# Mutating a nanobody against a DUF1566 domain-containing protein

The target was a DUF1566 domain-containing protein from Parabacteroides distasonis.

Target sequence: MGGGKIDYDKYPNGVYILHVNGKLYTRAEWNAAWNDSAVGVALKTDNCRFVIAPEGLDEDNLPWSKYGAYEEVPGVTTTTEETIAIDDYKGEANTAAIVSHYGAGTDYAVGWCANYTFKNGAKGYLGACGEWLEAFNNKAEIDACMNLITGGIAIKAPYYYSSTQYDFYSAWGLTWSRKDVYANSKSIGFYVRPFAPLE

Starting nanobody, numbered sequentially rather than by an antibody scheme: QVQLQESGGGLVQAGGSLRLSCAASGSDFSNNAMGWYRQAPGKQREFVAISIRGRTKYAGSVKGRFTISRDNAKNTVYLQMNSLEPEDTAVYYCNVDRDYRRYWGQGTQVTVSA

Modelled complex:
Amino acid sequence: MGGGKIDYDKYPNGVYILHVNGKLYTRAEWNAAWNDSAVGVALKTDNCRFVIAPEGLDEDNLPWSKYGAYEEVPGVTTTTEETIAIDDYKGEANTAAIVSHYGAGTDYAVGWCANYTFKNGAKGYLGACGEWLEAFNNKAEIDACMNLITGGIAIKAPYYYSSTQYDFYSAWGLTWSRKDVYANSKSIGFYVRPFAPLE
Amino acid sequence: QVQLQESGGGLVQAGGSLRLSCAASGSDFSNNAMGWYRQAPGKQREFVAISIRGRTKYAGSVKGRFTISRDNAKNTVYLQMNSLEPEDTAVYYCNVDRDYRRYWGQGTQVTVSA
């Protein structure tokens, strides 16, 4: 009887639905009977792999920082250059550093993601700018997969924060409707969608 | 709910100065970021300056020429614009960040002639 760890390195790059059993299924392979067993929509690329939550804070908004504070948080990828920001894939590490700085809580975007628990038990993080951009580059298939699974809510807000810091005042994010990466004030509330590691 | 009213725009010759004002309705904004953005014809709105608790930040293109200040008793933010250039021609919008939202004024036109 061979029980083995799922080796995600063996899956081709692409978009998948992650089943609670740990397997990745393409949209074509997915069975409608499994819609309640989806953890979320997974992406694997040359640079990163993660699962996107099937829901988020889509009816309210939260600031990037606790209480909307304007502080440069240490240990977070920090840059004013877009070319560096879009190469940041350290969302989990950034989230950990930000939560270490502000503490646990669901009253700020990063803390909300860290407190979110996926169906497979994984804790969330706020995706880094590069992770969000990789997701955007696969938008059509990600949206299609979100529409299949039970409780799947379209990623449709005008703007999503990333965990990549710009400076004391701003953090990087992007729009889902078009490829538009830019920084916004940390004190402004935006909608939130957690990612989790695909391990 | 915050309403903002800009004033002080107009036509000025290159090298001249203007002082913009923006009054915010409501109570005490001393702990809220207040700032300025601008939008030239055919361009996206761009950051100019921000003031929060005695800290300031400026866009590189205006640093050294523009000075943001505020009067918290009047809920008013100012932009002193010196050494104006034709490239500064734009509609200038003030903003305030409050209750996790950004509020914008209607804008005031600044036109810098050669």

All structures and binding outcomes here were computed, and none was measured.

## 1. D97S/Y100F

D97S/Y100F was expected to weaken binding. In the starting binder's CDR3, Asp97 hydrogen-bonded to target Tyr70 and Ser185 and touched Ile188. Binder Tyr100 rested on target Pro63 and made a backbone-to-backbone hydrogen bond with Gly189. The candidate could not be placed reliably. The shorter, uncharged serine may have lost polar partners, but its effect could not be separated from removal of the tyrosine hydroxyl.

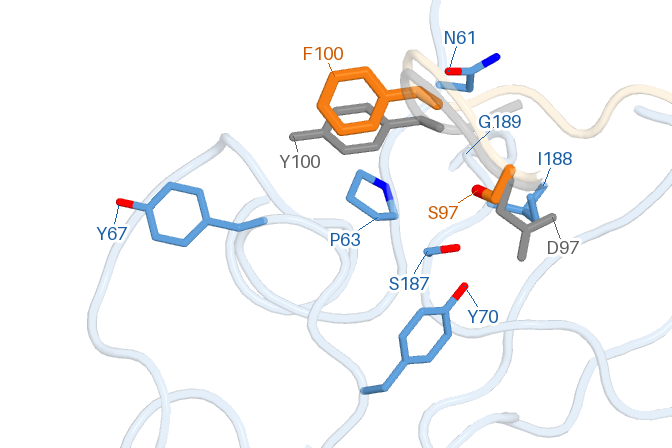
D97S/Y100F overlaid on the earlier pose near target Pro63, Tyr70, Ile188 and Gly189, with old side chains gray, new ones orange and target residues blue. These views use one predicted model apiece and draw its polar contacts as dashes; only those that persist from model to model count as bonds in the text.

## 2. R102Q

Following R102Q, predicted binding fell far below that of the starting design, still the incumbent. The binder's CDR3 Arg102 had hydrogen-bonded to target Tyr169, and glutamine gave no dependable pose. Glutamine can also donate hydrogen bonds, so arginine's reach or charge may have mattered.

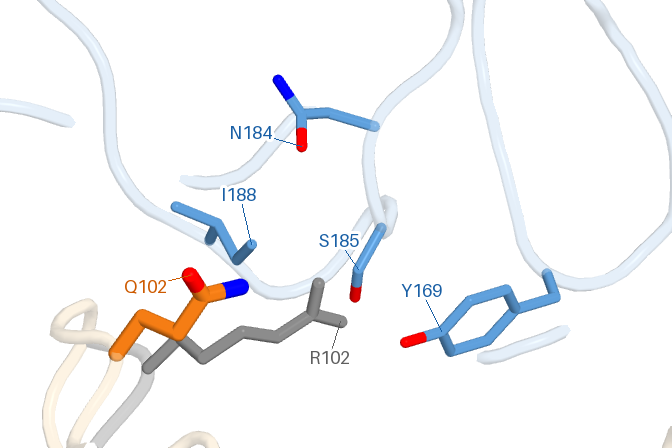
R102Q beside target Tyr169, Asn184, Ser185 and Ile188.

## 3. K57N/Y100T

K57N/Y100T amounted to a predicted downgrade to binding. Asparagine removed the charge with which binder Lys57, in CDR2, formed a salt bridge to target Asp167. Threonine removed the CDR3 ring beside target Pro63. Either loss could have been responsible, and the new contacts were uncertain.

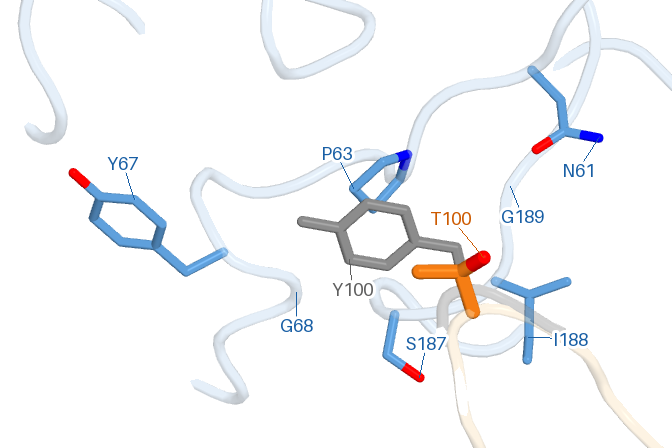
Y100T near target Pro63, Tyr67 and Gly189.

## 4. A33P

With A33P, the complex was predicted to be less stable. The binder's Ala33, in CDR1, had sat against target Tyr70, whereas the proline candidate had no clear placement. Proline restricts the backbone and lacks an amide hydrogen, which may have disturbed that fit.

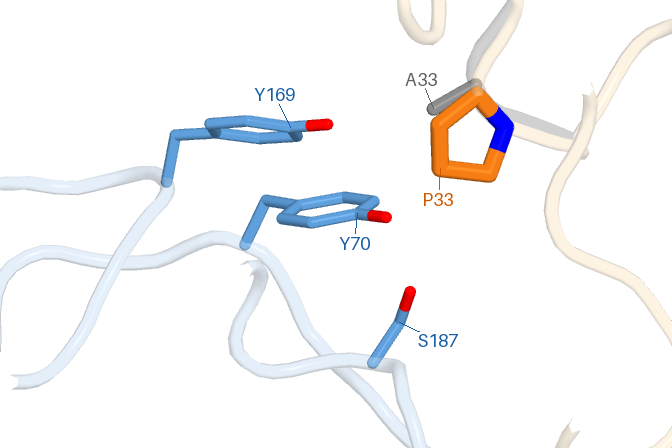
A33P superimposed on the earlier pose, with target Tyr70, Tyr169 and Ser187.

## 5. R102T

R102T was expected to bind more weakly than the unchanged incumbent. It removed the arginine that bonded to target Tyr169, and no trustworthy pose emerged. Short, branched threonine probably could not span the same distance.

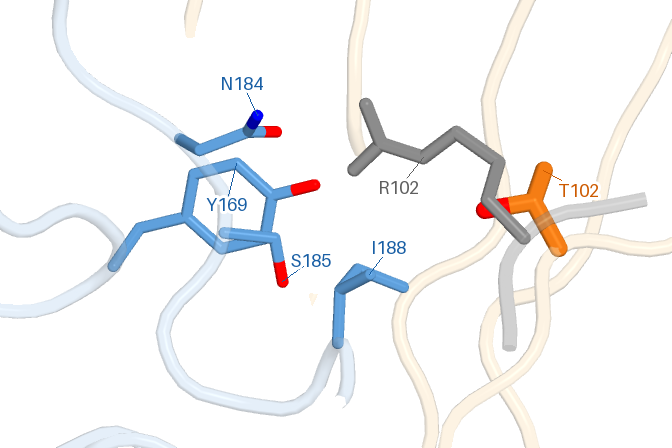
R102T with target Tyr169, Asn184 and Ile188.

## 6. Y100A

After Y100A, modelled binding was reduced, and the binder's position became uncertain. Alanine could in principle keep the backbone bond to target Gly189, but offered little surface to target Pro63. This single mutation suggested that the tyrosine side chain itself contributed.

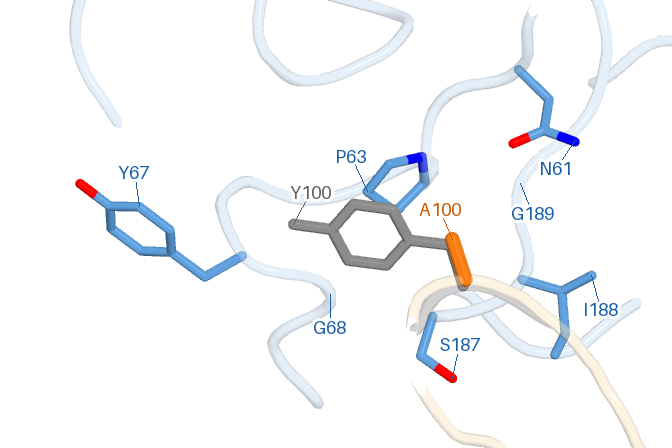
Y100A laid onto the earlier pose near target Pro63, Tyr67 and Gly189.

## 7. K57H/R102F

K57H/R102F was a large downgrade to predicted binding. Mostly neutral histidine was a poor substitute in the salt bridge to target Asp167, and phenylalanine could not reproduce arginine's hydrogen bond to target Tyr169. The candidate lacked a reliable pose, and each mutation's share of the loss remained unknown.

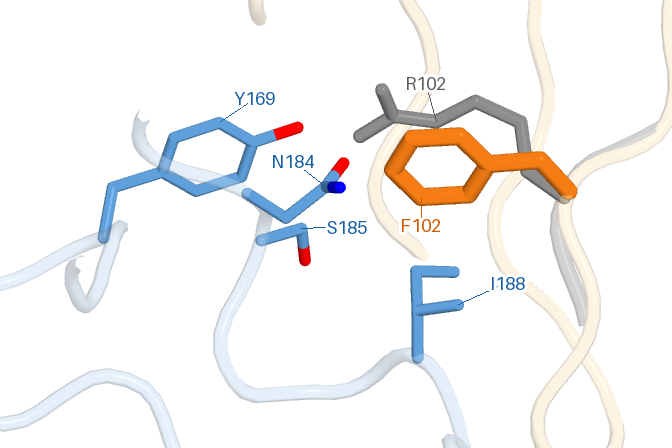
R102F overlaid on the earlier pose beside target Tyr169, Asn184 and Ile188.

## 8. I52Q

Once the binder acquired I52Q, the computed complex was less stable. Its CDR2 Ile52 had nestled against target Tyr70 and Phe168. A polar amide probably suited these aromatic rings less well than a hydrocarbon did, although glutamine's contacts could not be established.

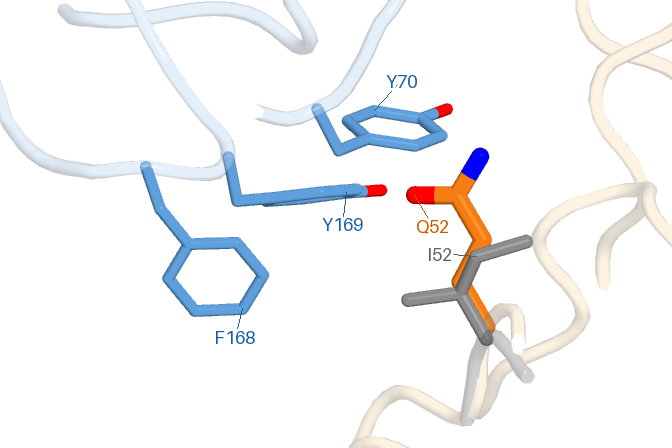
I52Q superimposed on the earlier pose among target Tyr70, Phe168 and Tyr169.

## 9. R102K

R102K was expected to weaken binding. Lysine kept the positive charge of the arginine that had bonded to target Tyr169, yet gave no convincing pose. Charge alone therefore seemed insufficient, pointing to arginine's longer reach or flat guanidinium group.

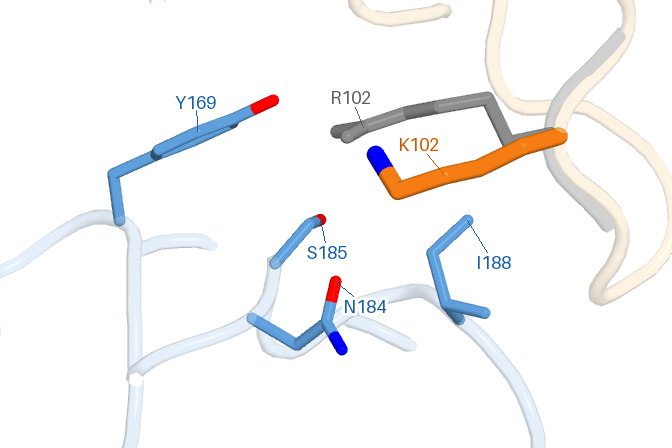
R102K laid onto the earlier pose near target Tyr169, Asn184 and Ile188.

## 10. F29L

Following F29L, predicted binding was reduced. Binder Phe29, in CDR1, had no persistent contact with the target, and the leucine candidate could not be positioned with confidence. The contacts did not explain this result, though the ring may have supported the loop's shape.

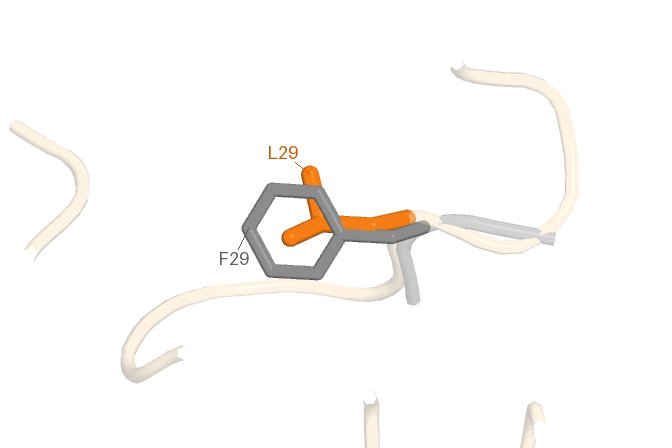
F29L overlaid on the earlier pose, with no target residue close enough to draw.

## 11. I50V

I50V was a predicted upgrade to binding. At this CDR2 position, valine leaned on target Tyr169 as isoleucine had, while binder Lys57 gained packing against its salt-bridge partner, target Asp167. Trimming one carbon may have let CDR2 settle more closely while preserving hydrophobic contact. This candidate became the incumbent.

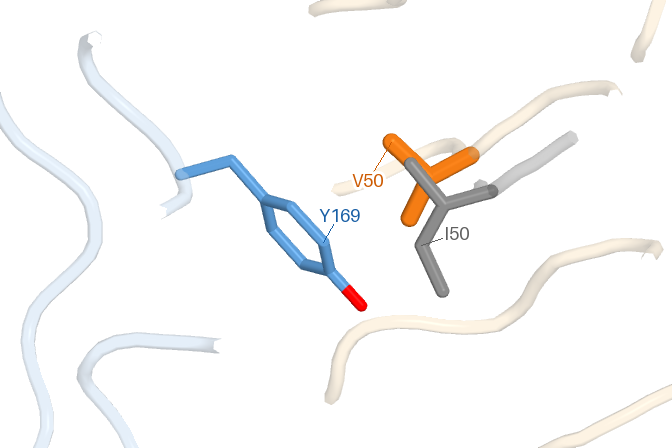
I50V beside target Tyr169.

## 12. A33P

With A33P added to the Val50 incumbent, the complex was predicted to be less stable. Binder Ala33 had still touched target Tyr70, and proline again left the pose unresolved. A loss in both backgrounds suggested that proline itself fitted poorly here, and alanine stayed.

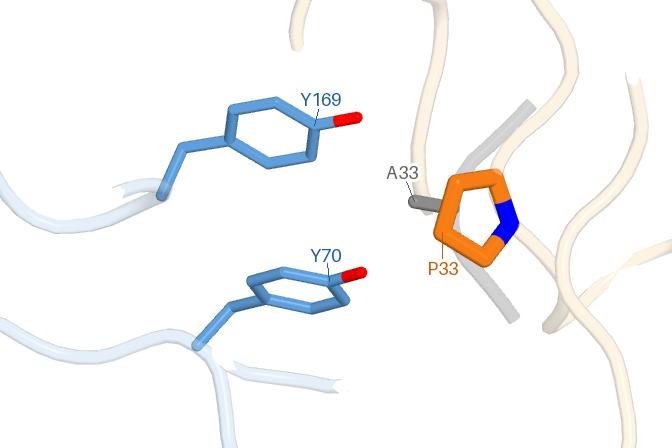
A33P near target Tyr70 and Tyr169.

## 13. K57R/D97E

K57R/D97E was expected to improve binding greatly. In the incumbent, Lys57 lay against target Asp167 and Phe168. Arg57 kept the Asp167 salt bridge and the Phe168 contact, and added packing against target Tyr166 and a hydrogen bond to Ser170.

The incumbent's Asp97 hydrogen-bonded to target Tyr70, Tyr169 and Ser185 and touched Ile188. Glu97 retained all of these, bonded to target Ser187 as well, and pressed against Tyr169. Elsewhere, binder Tyr100 gained contact with target Tyr67, while binder Arg102 lost its bond to target Tyr169 and came to rest on Ile188.

Both mutations preserved charge while extending reach, which plausibly brought more partners within range, but neither was tested alone. Both were carried forward with Val50.

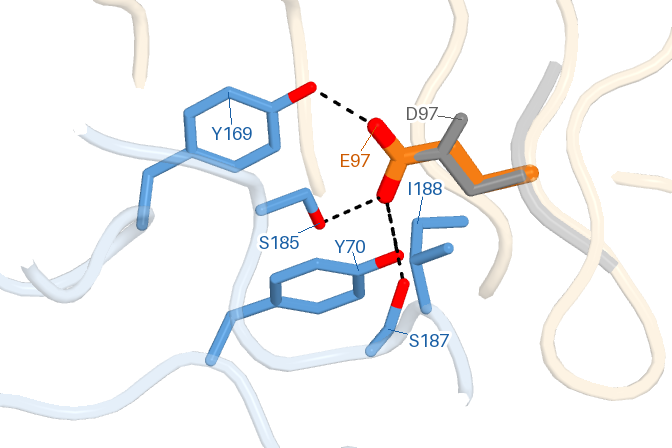
D97E among target Tyr70, Tyr169, Ser185, Ser187 and Ile188.

## 14. I52S

After I52S, modelled binding dropped sharply. The new incumbent's Ile52 lay against target Tyr70 and Tyr169, and serine yielded no reliable placement. As with glutamine, the likely cause was loss of hydrophobic contact with the aromatic patch.

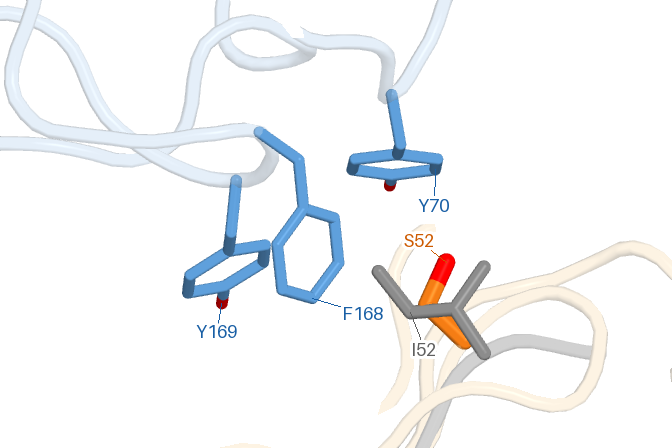
I52S superimposed on the earlier pose, with target Tyr70, Phe168 and Tyr169.

## 15. V50I/T56D

V50I/T56D represented a large predicted downgrade to binding. In the binder's CDR2, Ile50 still met target Tyr169, but Thr56 had only grazed target Phe168 and Asp56 found no lasting partner. The pose shifted, separating binder Arg57 from target Tyr166 and binder Tyr100 from target Tyr67. Reversing the favorable I50V may have contributed, as may the new negative charge, but their effects were not separated.

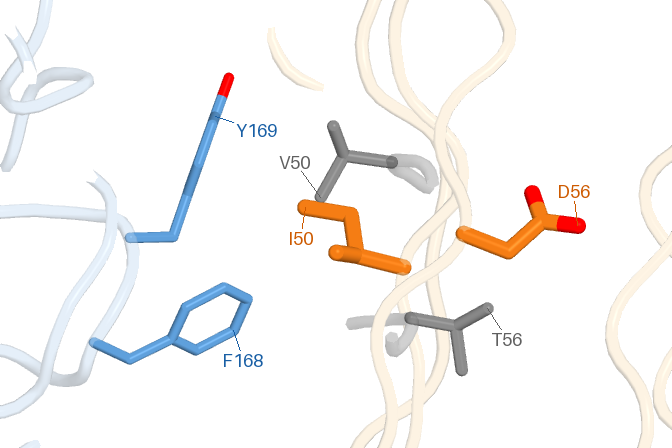
V50I/T56D near target Phe168 and Tyr169.

## What the predictions favored

The best design was candidate 13, carrying I50V/K57R/D97E. Its interface was confidently modelled, and its predicted binding was far better than that of the start.

Final sequence: QVQLQESGGGLVQAGGSLRLSCAASGSDFSNNAMGWYRQAPGKQREFVAVSIRGRTRYAGSVKGRFTISRDNAKNTVYLQMNSLEPEDTAVYYCNVERDYRRYWGQGTQVTVSA

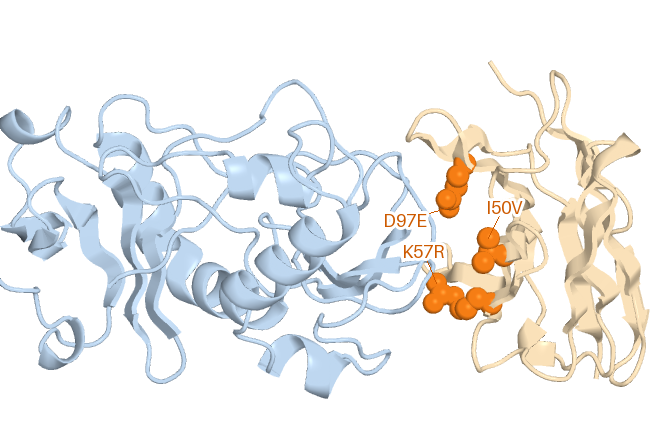
The final complex, with the target pale blue, the binder pale orange and the side chains changed by I50V/K57R/D97E as orange spheres.

The predictions favored compact hydrophobic side chains against target Tyr70 and Tyr169: alanine at binder position 33, valine over isoleucine at 50, and isoleucine at 52. Binder Arg55 lay against target Phe168 but was never varied.

Around that patch, they favored long charged side chains. As a pair, binder Arg57 and Glu97 did best, the former engaging target Asp167 and Ser170 and the latter a cluster of target tyrosines and serines. Binder Tyr100 supplied a ring against target Pro63 and Tyr67. Binder Arg102, which finally bonded to target Asn184 and touched Ile188, outperformed every replacement tried, including lysine.

The predictions argued against proline at binder position 33, polar residues at 52, small residues at 100 and leucine at 29. Removing the charge at 57 or 97, or placing aspartate at 56, also looked unfavorable, although those mutations were seen only in combination with others.